Reshaping a minibinder against an HDIG domain-containing protein

Target, from a Candidatus Aenigmatarchaeota archaeon: MVKKNMKKLIELAKKIRDENLRKKVIEFLTNPKLSHPEFKKYPREKIEEAVTPFTVSSPSGGMTVERDVLNHTIAVTEMCISASEILEKNFGLRLNRDFLIAAALLHDIMKVFEWKKTKEGVEHTGVMLDHTMLAVAELYKRDFPEEVIHIVASHIGERPDSSKNF

Starting minibinder, 70 residues: MSSREELEIAVLIIGIAELVLQRAESSGNPGNPNEKLERVLRAVQESDPDPADDPDARRRIADDILDGRR

Backbone model:
């Protein structure tokens, strides 16, 4: 298992230049919450321990593997920074890197409420909203910029089957 | 370029990064993820599909490149 590195996640957040946005991002990454009282029943995994199970095909049939939420978030954010540099250097496209970095760091954070580790393995918590919808709600509540919320809500990488996230 | 266009490019970048990593996790022989990201970004930029006309075009371009069809 790859060693988890919360320090790297915070290093990436510190690349956000706007002080108010940077503070909000770091605060939420270190203490993600579900603010709605009815949602307090759903457990939270530590980001360093959180995983998402998924199935991969193999010659012997499907198998279940676990995606590390922390390392995946770091990888997505690093790739986003690289992509913005490529676009700026080679195409002259100027992006708001603060919004991009914030959204990349936050887009999967609410997965800490979707899956929990038990003695029997990894089990769904039963939360009905997916992690993207949960993130939109919590970022809205915390007065994050509309641009950051939009990017989190709208990215093309996942076209969820809205009937199932577990 | 408008601020809205810049925002939609940010949406695109995160989505493509997610797809590239998802494919690498499922592949026994993943390539360089940053190289794949660049290829997909170039193809989507060159095609410049209109999301109002074809909201799935960007995803389809990305899938084609990542699956070796394009």
């Amino acid at each position: 298992m790859v060693k988890k590195n919360m320090k790297k996640l915070i290093e990436l957040a510190k690349k956000i230049r706007d002080e108010n946005l940077r503070k909000k991002v770091i605060e939420f990454l270190t203490n993600p919450k579900l603010s709605h009282p009815e949602f307090k029943k759903y457990p939270r995994e530590k980001i360093e321990e959180a995983v998402t199970p998924f199935t991969v095909s193999s010659p012997s049939g499907g198998m279940t593997v676990e995606r590390d939420v922390l390392n995946h978030t770091i990888a997505v954010t690093e790739m986003c920074i690289s992509a913005s540099e490529i676009l700026e250097k080679n195409f002259g496209l100027r992006l708001n890197r603060d919004f991009l970095i914030a959204a990349a760091l936050l887009h999967d954070i609410m997965k800490v409420f979707e899956w929990k580790k038990t003695k029997e393995g990894v089990e769904h918590t039963g939360v009905m909203l997916d992690h993207t919808m949960l993130a939109v709600a919590e970022l809205y509540k915390r007065d994050f910029p509309e641009e950051v919320i939009h990017i989190v809500a709208s990215h093309i990488g996942e076209r969820p089957d809205s009937s199932k996230n577990f | 370029m408008s601020s809205r266009e810049e925002l939609e490019i940010a949406v695109l970048i995160i989505g493509i990064a997610e797809l590239v990593l998802q494919r690498a996790e499922s592949s026994g022989n993943p390539g360089n993820p940053n190289e794949k990201l660049e290829r997909v970004l170039r193809a989507v930029q060159e095609s410049d599909p209109d999301p109002a006309d074809d909201p799935d075009a960007r995803r389809r371009i990305a899938d084609d490149i990542l699956d070796g069809r394009r």

The site was largely helical. Target residues M79, C80, A83, L87, L100 and I151 formed a nonpolar surface, with R67, H72 and H107 toward one end and E147 and H150 toward the other. The binder's first helix lay along it, supported by the second. All structures and effects on binding here were computed, and none was checked by experiment.

Round 1. E18→D shortened a first-helix glutamate that hydrogen-bonded to target H72 and H107. The binder bearing it was predicted to underperform the starting design. Aspartate kept the bond to H72 but lost H107, and still lay near the target's acidic D108 and E158. It probably gave up reach without escaping repulsion.

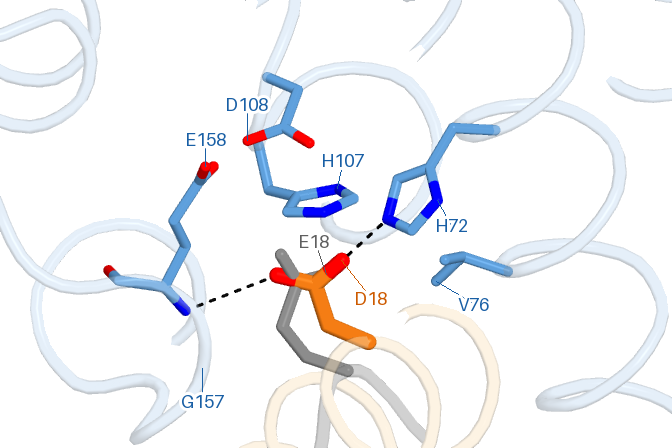
E18→D near target H72, H107 and D108, with the old side chain gray, the new one orange and target residues blue. Dashes in these pictures mark polar contacts in a single prediction; the text goes by what most predictions agree on, which may be fewer bonds.

Round 2. E25→D trimmed a glutamate late in the first helix that lay against target F54 and R67 and formed a salt bridge with the latter. In this variant, the modelled hold on the target was weaker. The salt bridge and F54 contact survived, but packing against R67 did not, suggesting that length mattered as well as charge.

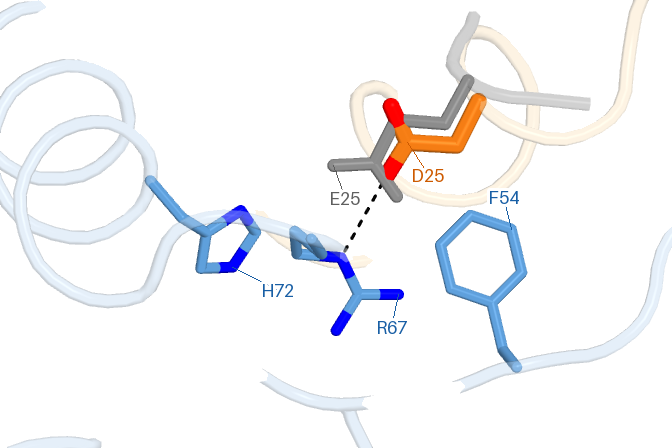
E25→D beside target F54, R67 and H72.

Round 3. I13→R replaced a first-helix isoleucine nestled among target C80, A83, L87 and L100. Relative to the starting design, it greatly weakened the predicted association. The binder could not be placed reliably, probably because this nonpolar pocket offered nothing to compensate for burying a charge.

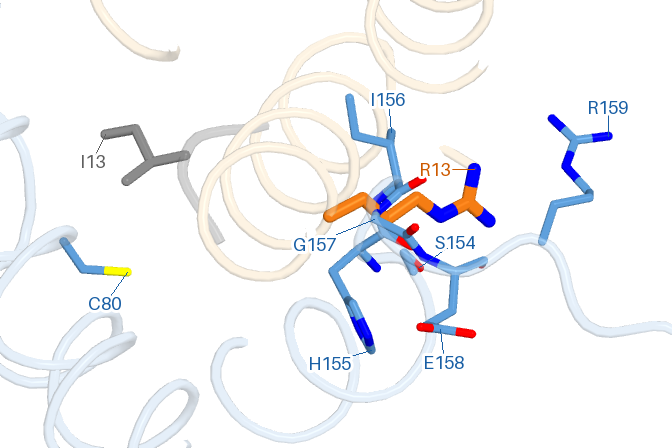
I13→R, with the variant laid onto the earlier pose, near target C80, S154 and H155.

Round 4. E18→S put a small, neutral side chain in place of the glutamate bonded to target H72 and H107. It amounted to a predicted downgrade to binding. Serine only grazed target H72, V76 and G157. As with aspartate, the shorter side chain seemed to leave this space underfilled.

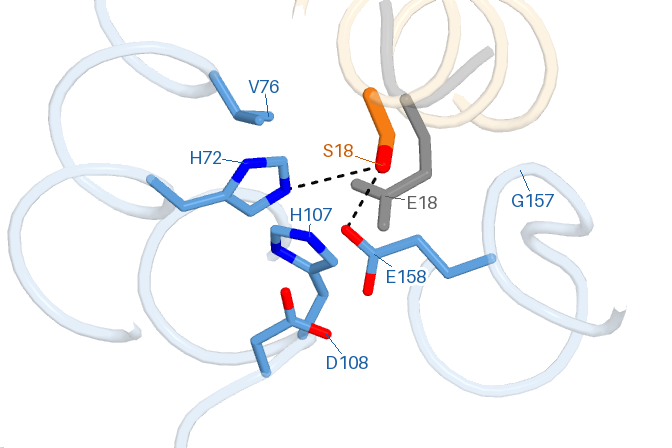
E18→S among target H72, V76, H107 and G157.

Round 5. L7→R/L37→Y changed a first-helix leucine touching target E147, H150 and I151, and a second-helix leucine touching target M79 and A83. The binder bearing both fell short of the starting design in predicted binding. Tyrosine kept its predecessor's partners, but arginine retained only E147, and binder E8 lost its hydrogen bond to H150. Lost nonpolar packing may have contributed, though neither change was tried alone.

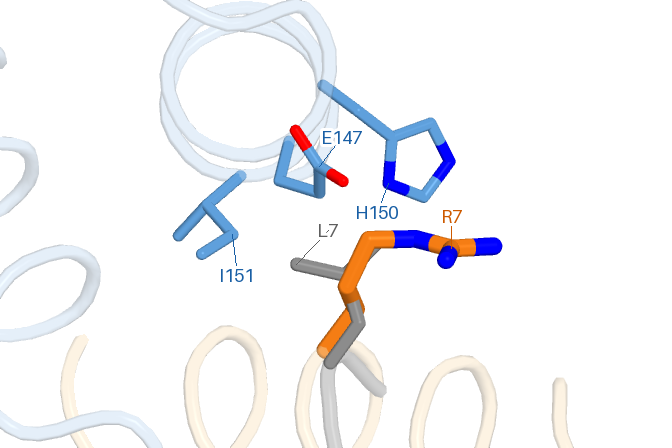
L7→R beside target E147, H150 and I151.

Round 6. N34→M replaced a second-helix asparagine that only brushed target M79 and S82. The variant's computed hold was essentially unchanged, and it was not kept. Methionine settled against both residues, so closer contact here apparently added little.

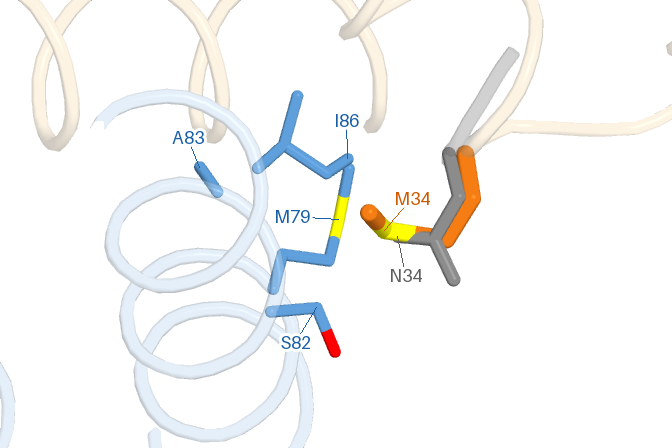
N34→M near target M79 and S82.

Round 7. P55→E changed a loop proline that had no lasting contact with the target. Relative to the starting design, it weakened the modelled association. Glutamate reached target I156, while binder R42 lost target F91. Giving up proline's backbone rigidity may have cost more than the new contact returned.

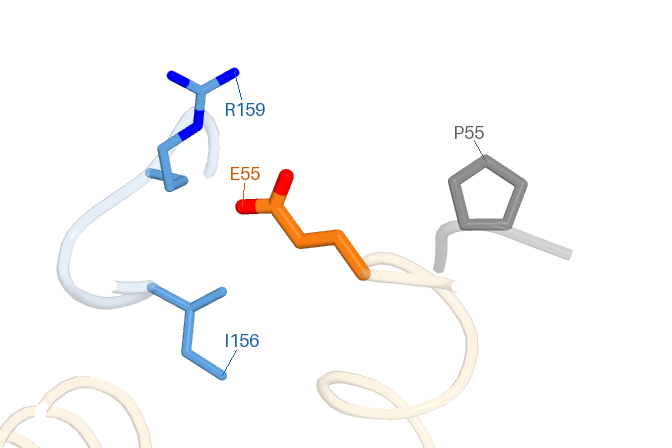
P55→E near target I156 and R159, with the old binder laid onto the new pose.

Round 8. L21→F/R58→N altered a first-helix leucine resting on target H72, A75, V76 and M79, and a third-helix arginine with no regular target partner. The pair came out as a downgrade to predicted binding. Phenylalanine met the same residues, asparagine stayed unengaged, and binder R42 lost target F91. These contacts did not clearly explain the decline.

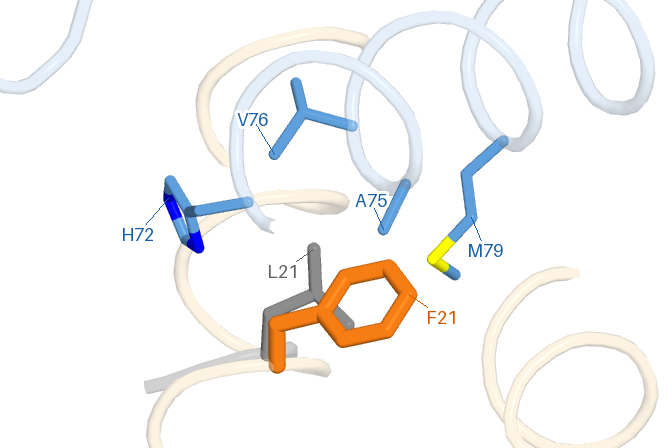
L21→F against target H72, A75, V76 and M79.

Round 9. E6→L replaced a glutamate early in the first helix that skimmed target R94 and L95. The binder bearing it was predicted to perform like the starting design, which remained the best design so far. Leucine leaned on L95, but this spot was perhaps too peripheral to matter.

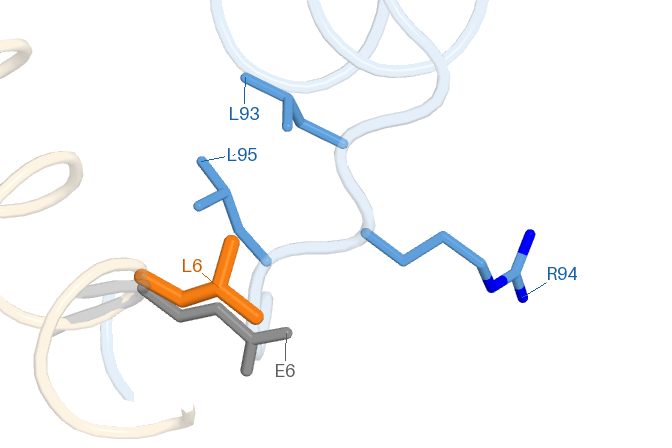
E6→L beside target L93, R94 and L95.

Round 10. L21→Y/R59→Y changed the leucine on target H72, A75, V76 and M79, and a third-helix arginine that faintly touched target G157 and R159. In this variant, the predicted hold was far stronger, and both changes were carried forward. Binder Y21 traded V76 for target R67, Y59 lay against target I156, and binder L41 gained target I86 and L87. Tyrosine's hydroxyl may have suited the polar rim near R67, and the other ring may have anchored the third helix, but their contributions could not be separated.

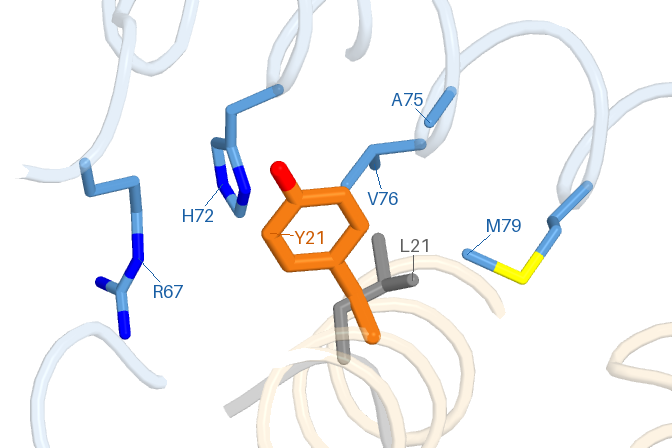
L21→Y among target R67, H72, A75, V76 and M79.

Round 11. I13→M/D56→L replaced the isoleucine among target C80, A83, L87 and L100, and a third-helix aspartate with no stable target contact. Relative to the best design so far, the pair sharply weakened the computed association. Methionine exchanged L87 for target S84 and L95, L56 found no partner, and binder V20 and L41 lost packing. A flexible, unbranched chain may have fitted the pocket less well, although the second change could also have contributed.

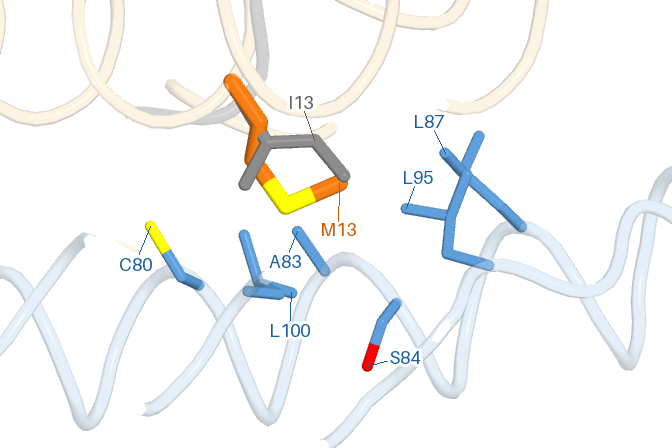
I13→M among target C80, A83, S84, L87, L95 and L100.

Round 12. L7→H/L41→V changed the leucine on target E147, H150 and I151, and a second-helix leucine on target A83, I86 and L87. This was a large downgrade to expected binding. No dependable bound arrangement emerged, possibly because nonpolar support was reduced on both helices at once.

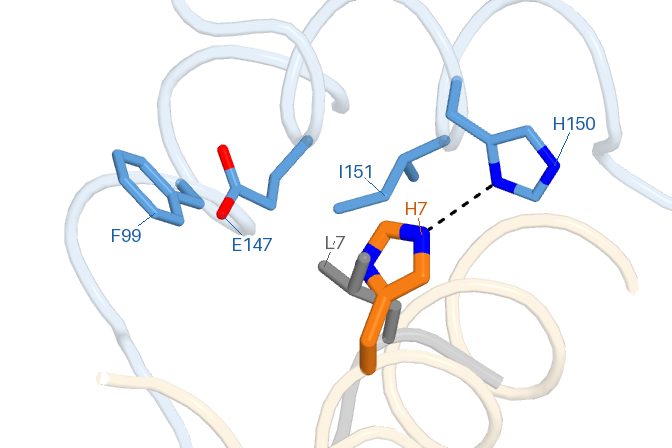
L7→H near target F99, E147, H150 and I151.

Round 13. L41→I swapped the leucine on target A83, I86 and L87 for its isomer. The binder bearing it was predicted to fall far behind the best design so far. Isoleucine kept only L87, and binder I13, L37 and Q45 lost contacts, despite some gains elsewhere. Branching nearer the backbone probably spoiled the fit, even with similar hydrophobicity.

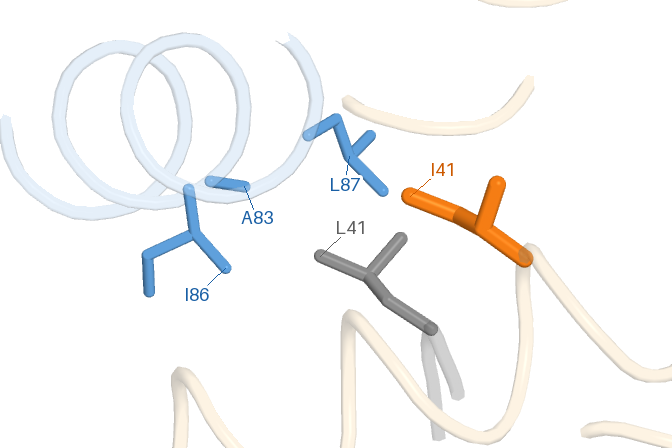
L41→I against target A83, I86 and L87.

Round 14. A17→E replaced a first-helix alanine lying against target M79. In this variant, the modelled hold was far weaker. The binder had no well-defined placement, suggesting that this nonpolar spot could not accept the extra bulk, the charge or both.

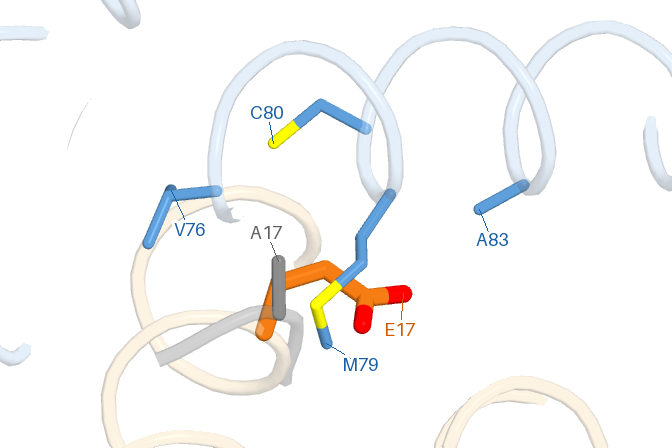
A17→E near target V76, M79, C80 and A83.

Round 15. M1→Y/E6→D changed the binder's first residue, by now without a consistent target contact, and the glutamate that now rested on target R94. Relative to the best design so far, the pair hardly altered the predicted association and was not kept. Tyrosine remained unengaged and aspartate just brushed target R94 and L95, consistent with both positions contributing little.

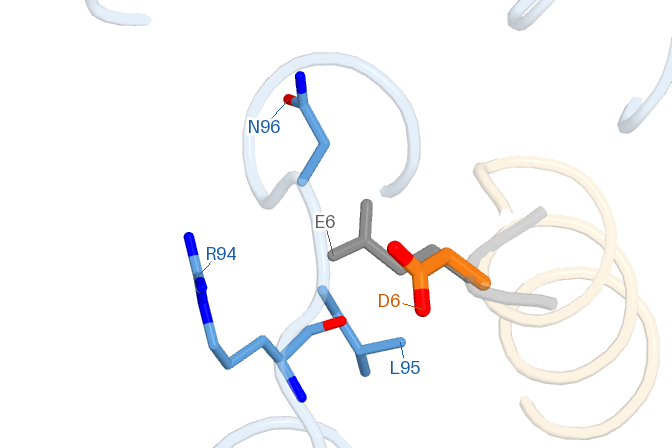
E6→D beside target R94, L95 and N96.

Round 16. Q22→Y enlarged a first-helix glutamine in light contact with target R67 and G157. It proved a downgrade to computed binding. The ring pressed against target R67, H72 and E158, and those added contacts left the decline unexplained.

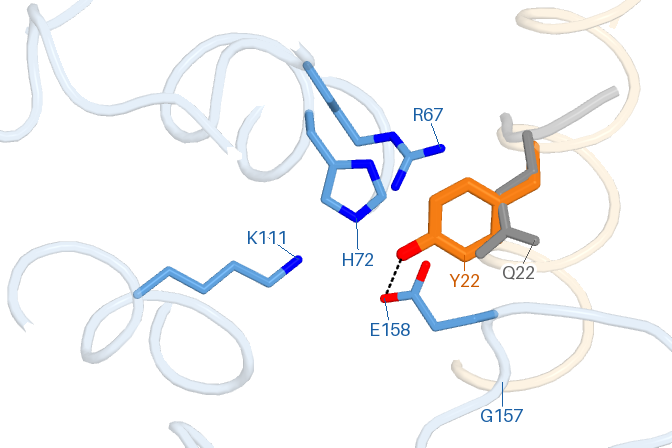
Q22→Y near target R67, H72, G157 and E158.

Round 17. I9→L moved the branch point of a first-helix side chain touching target L95. The binder bearing it was predicted to outperform the best design so far, and the change was kept. Leucine spanned target L87 and L95, and binder E6 also met L95. Branching farther from the backbone probably covered this nonpolar patch better.

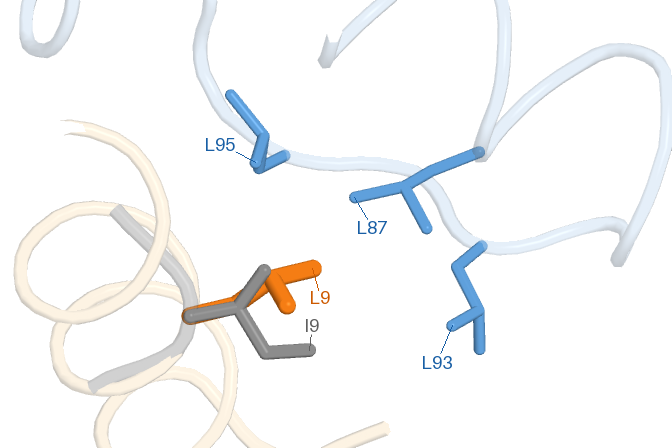
I9→L beside target L87, L93 and L95.

Round 18. S3→R/E18→L replaced an unengaged serine at the start of the first helix, and the glutamate bonded to target H72 and H107 near D108. The variant's predicted hold was stronger, and both changes were carried forward. Arginine formed salt bridges with target E146 and E147, while leucine fitted against target V76, H107 and I156. Unlike aspartate or serine, leucine plausibly both filled the space and removed repulsion, but the gain could not be assigned to either change alone.

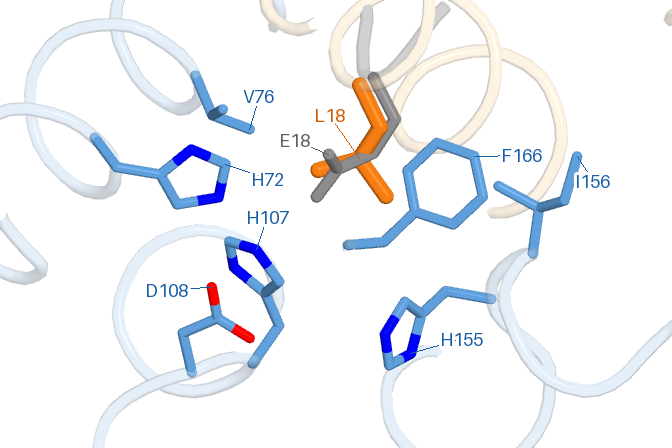
E18→L among target H72, V76, H107, D108 and I156.

Round 19. L37→D/L41→M changed two second-helix leucines, the first on target M79 and the second on target A83, I86 and L87. Relative to the best design so far, they greatly weakened the modelled association. The binder shifted, and neither new residue maintained contact with the target. A charge beside a nonpolar surface, a reshaped side chain or both probably unseated the helix.

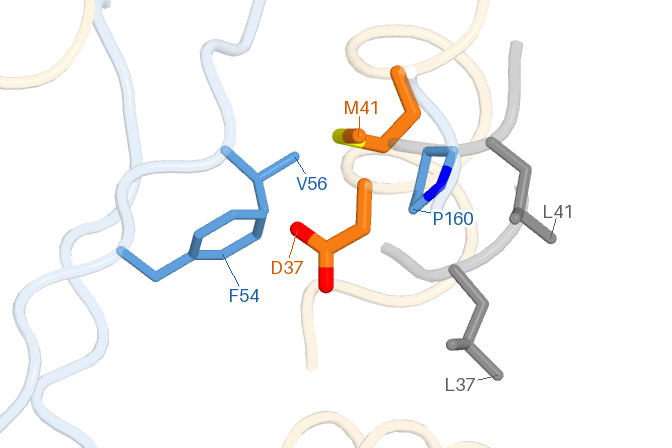
L37→D/L41→M with target F54, V56 and P160, the old binder laid onto the new pose.

The best design overall came from round 18. It carried S3→R/I9→L/E18→L/L21→Y/R59→Y and was predicted to bind far better than the start, with a confidently modelled interface.

Final sequence: MSRREELELAVLIIGIALLVYQRAESSGNPGNPNEKLERVLRAVQESDPDPADDPDARYRIADDILDGRR

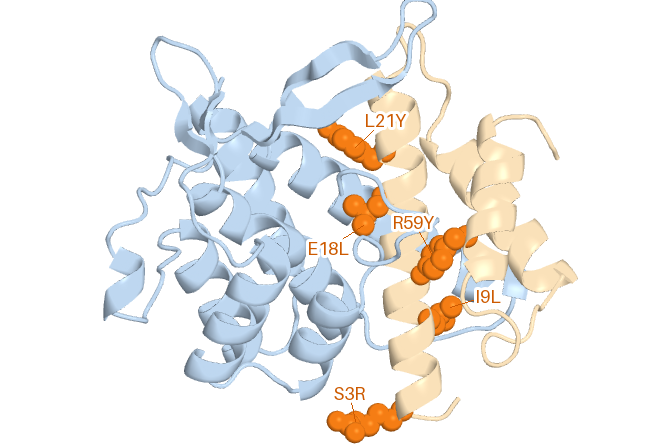
The whole final complex, with the target pale blue, the binder pale orange and side chains that differ from the start as orange spheres.

The predictions favored a closely fitted nonpolar face on the binder's first helix: leucines at 7 and 9, isoleucines at 13 and 14 against target C80 and L100, and a small alanine at 17. On the second helix they favored leucine at 37 and especially at 41, where even its isomer fared far worse. Around this core they favored a full-length glutamate at 25 for target R67, tyrosines at 21 and 59 taken together, and leucine at 18 combined with an arginine at 3 facing target E146 and E147.

Binder positions 1, 6 and 34 tolerated the changes tried. The predictions argued against charge at 13 or 17, shorter polar side chains at 18 or 25, tyrosine at 22 and glutamate at 55. Across this site, modelled binding appeared to depend more on matching shape and charge than on simply touching more of the target.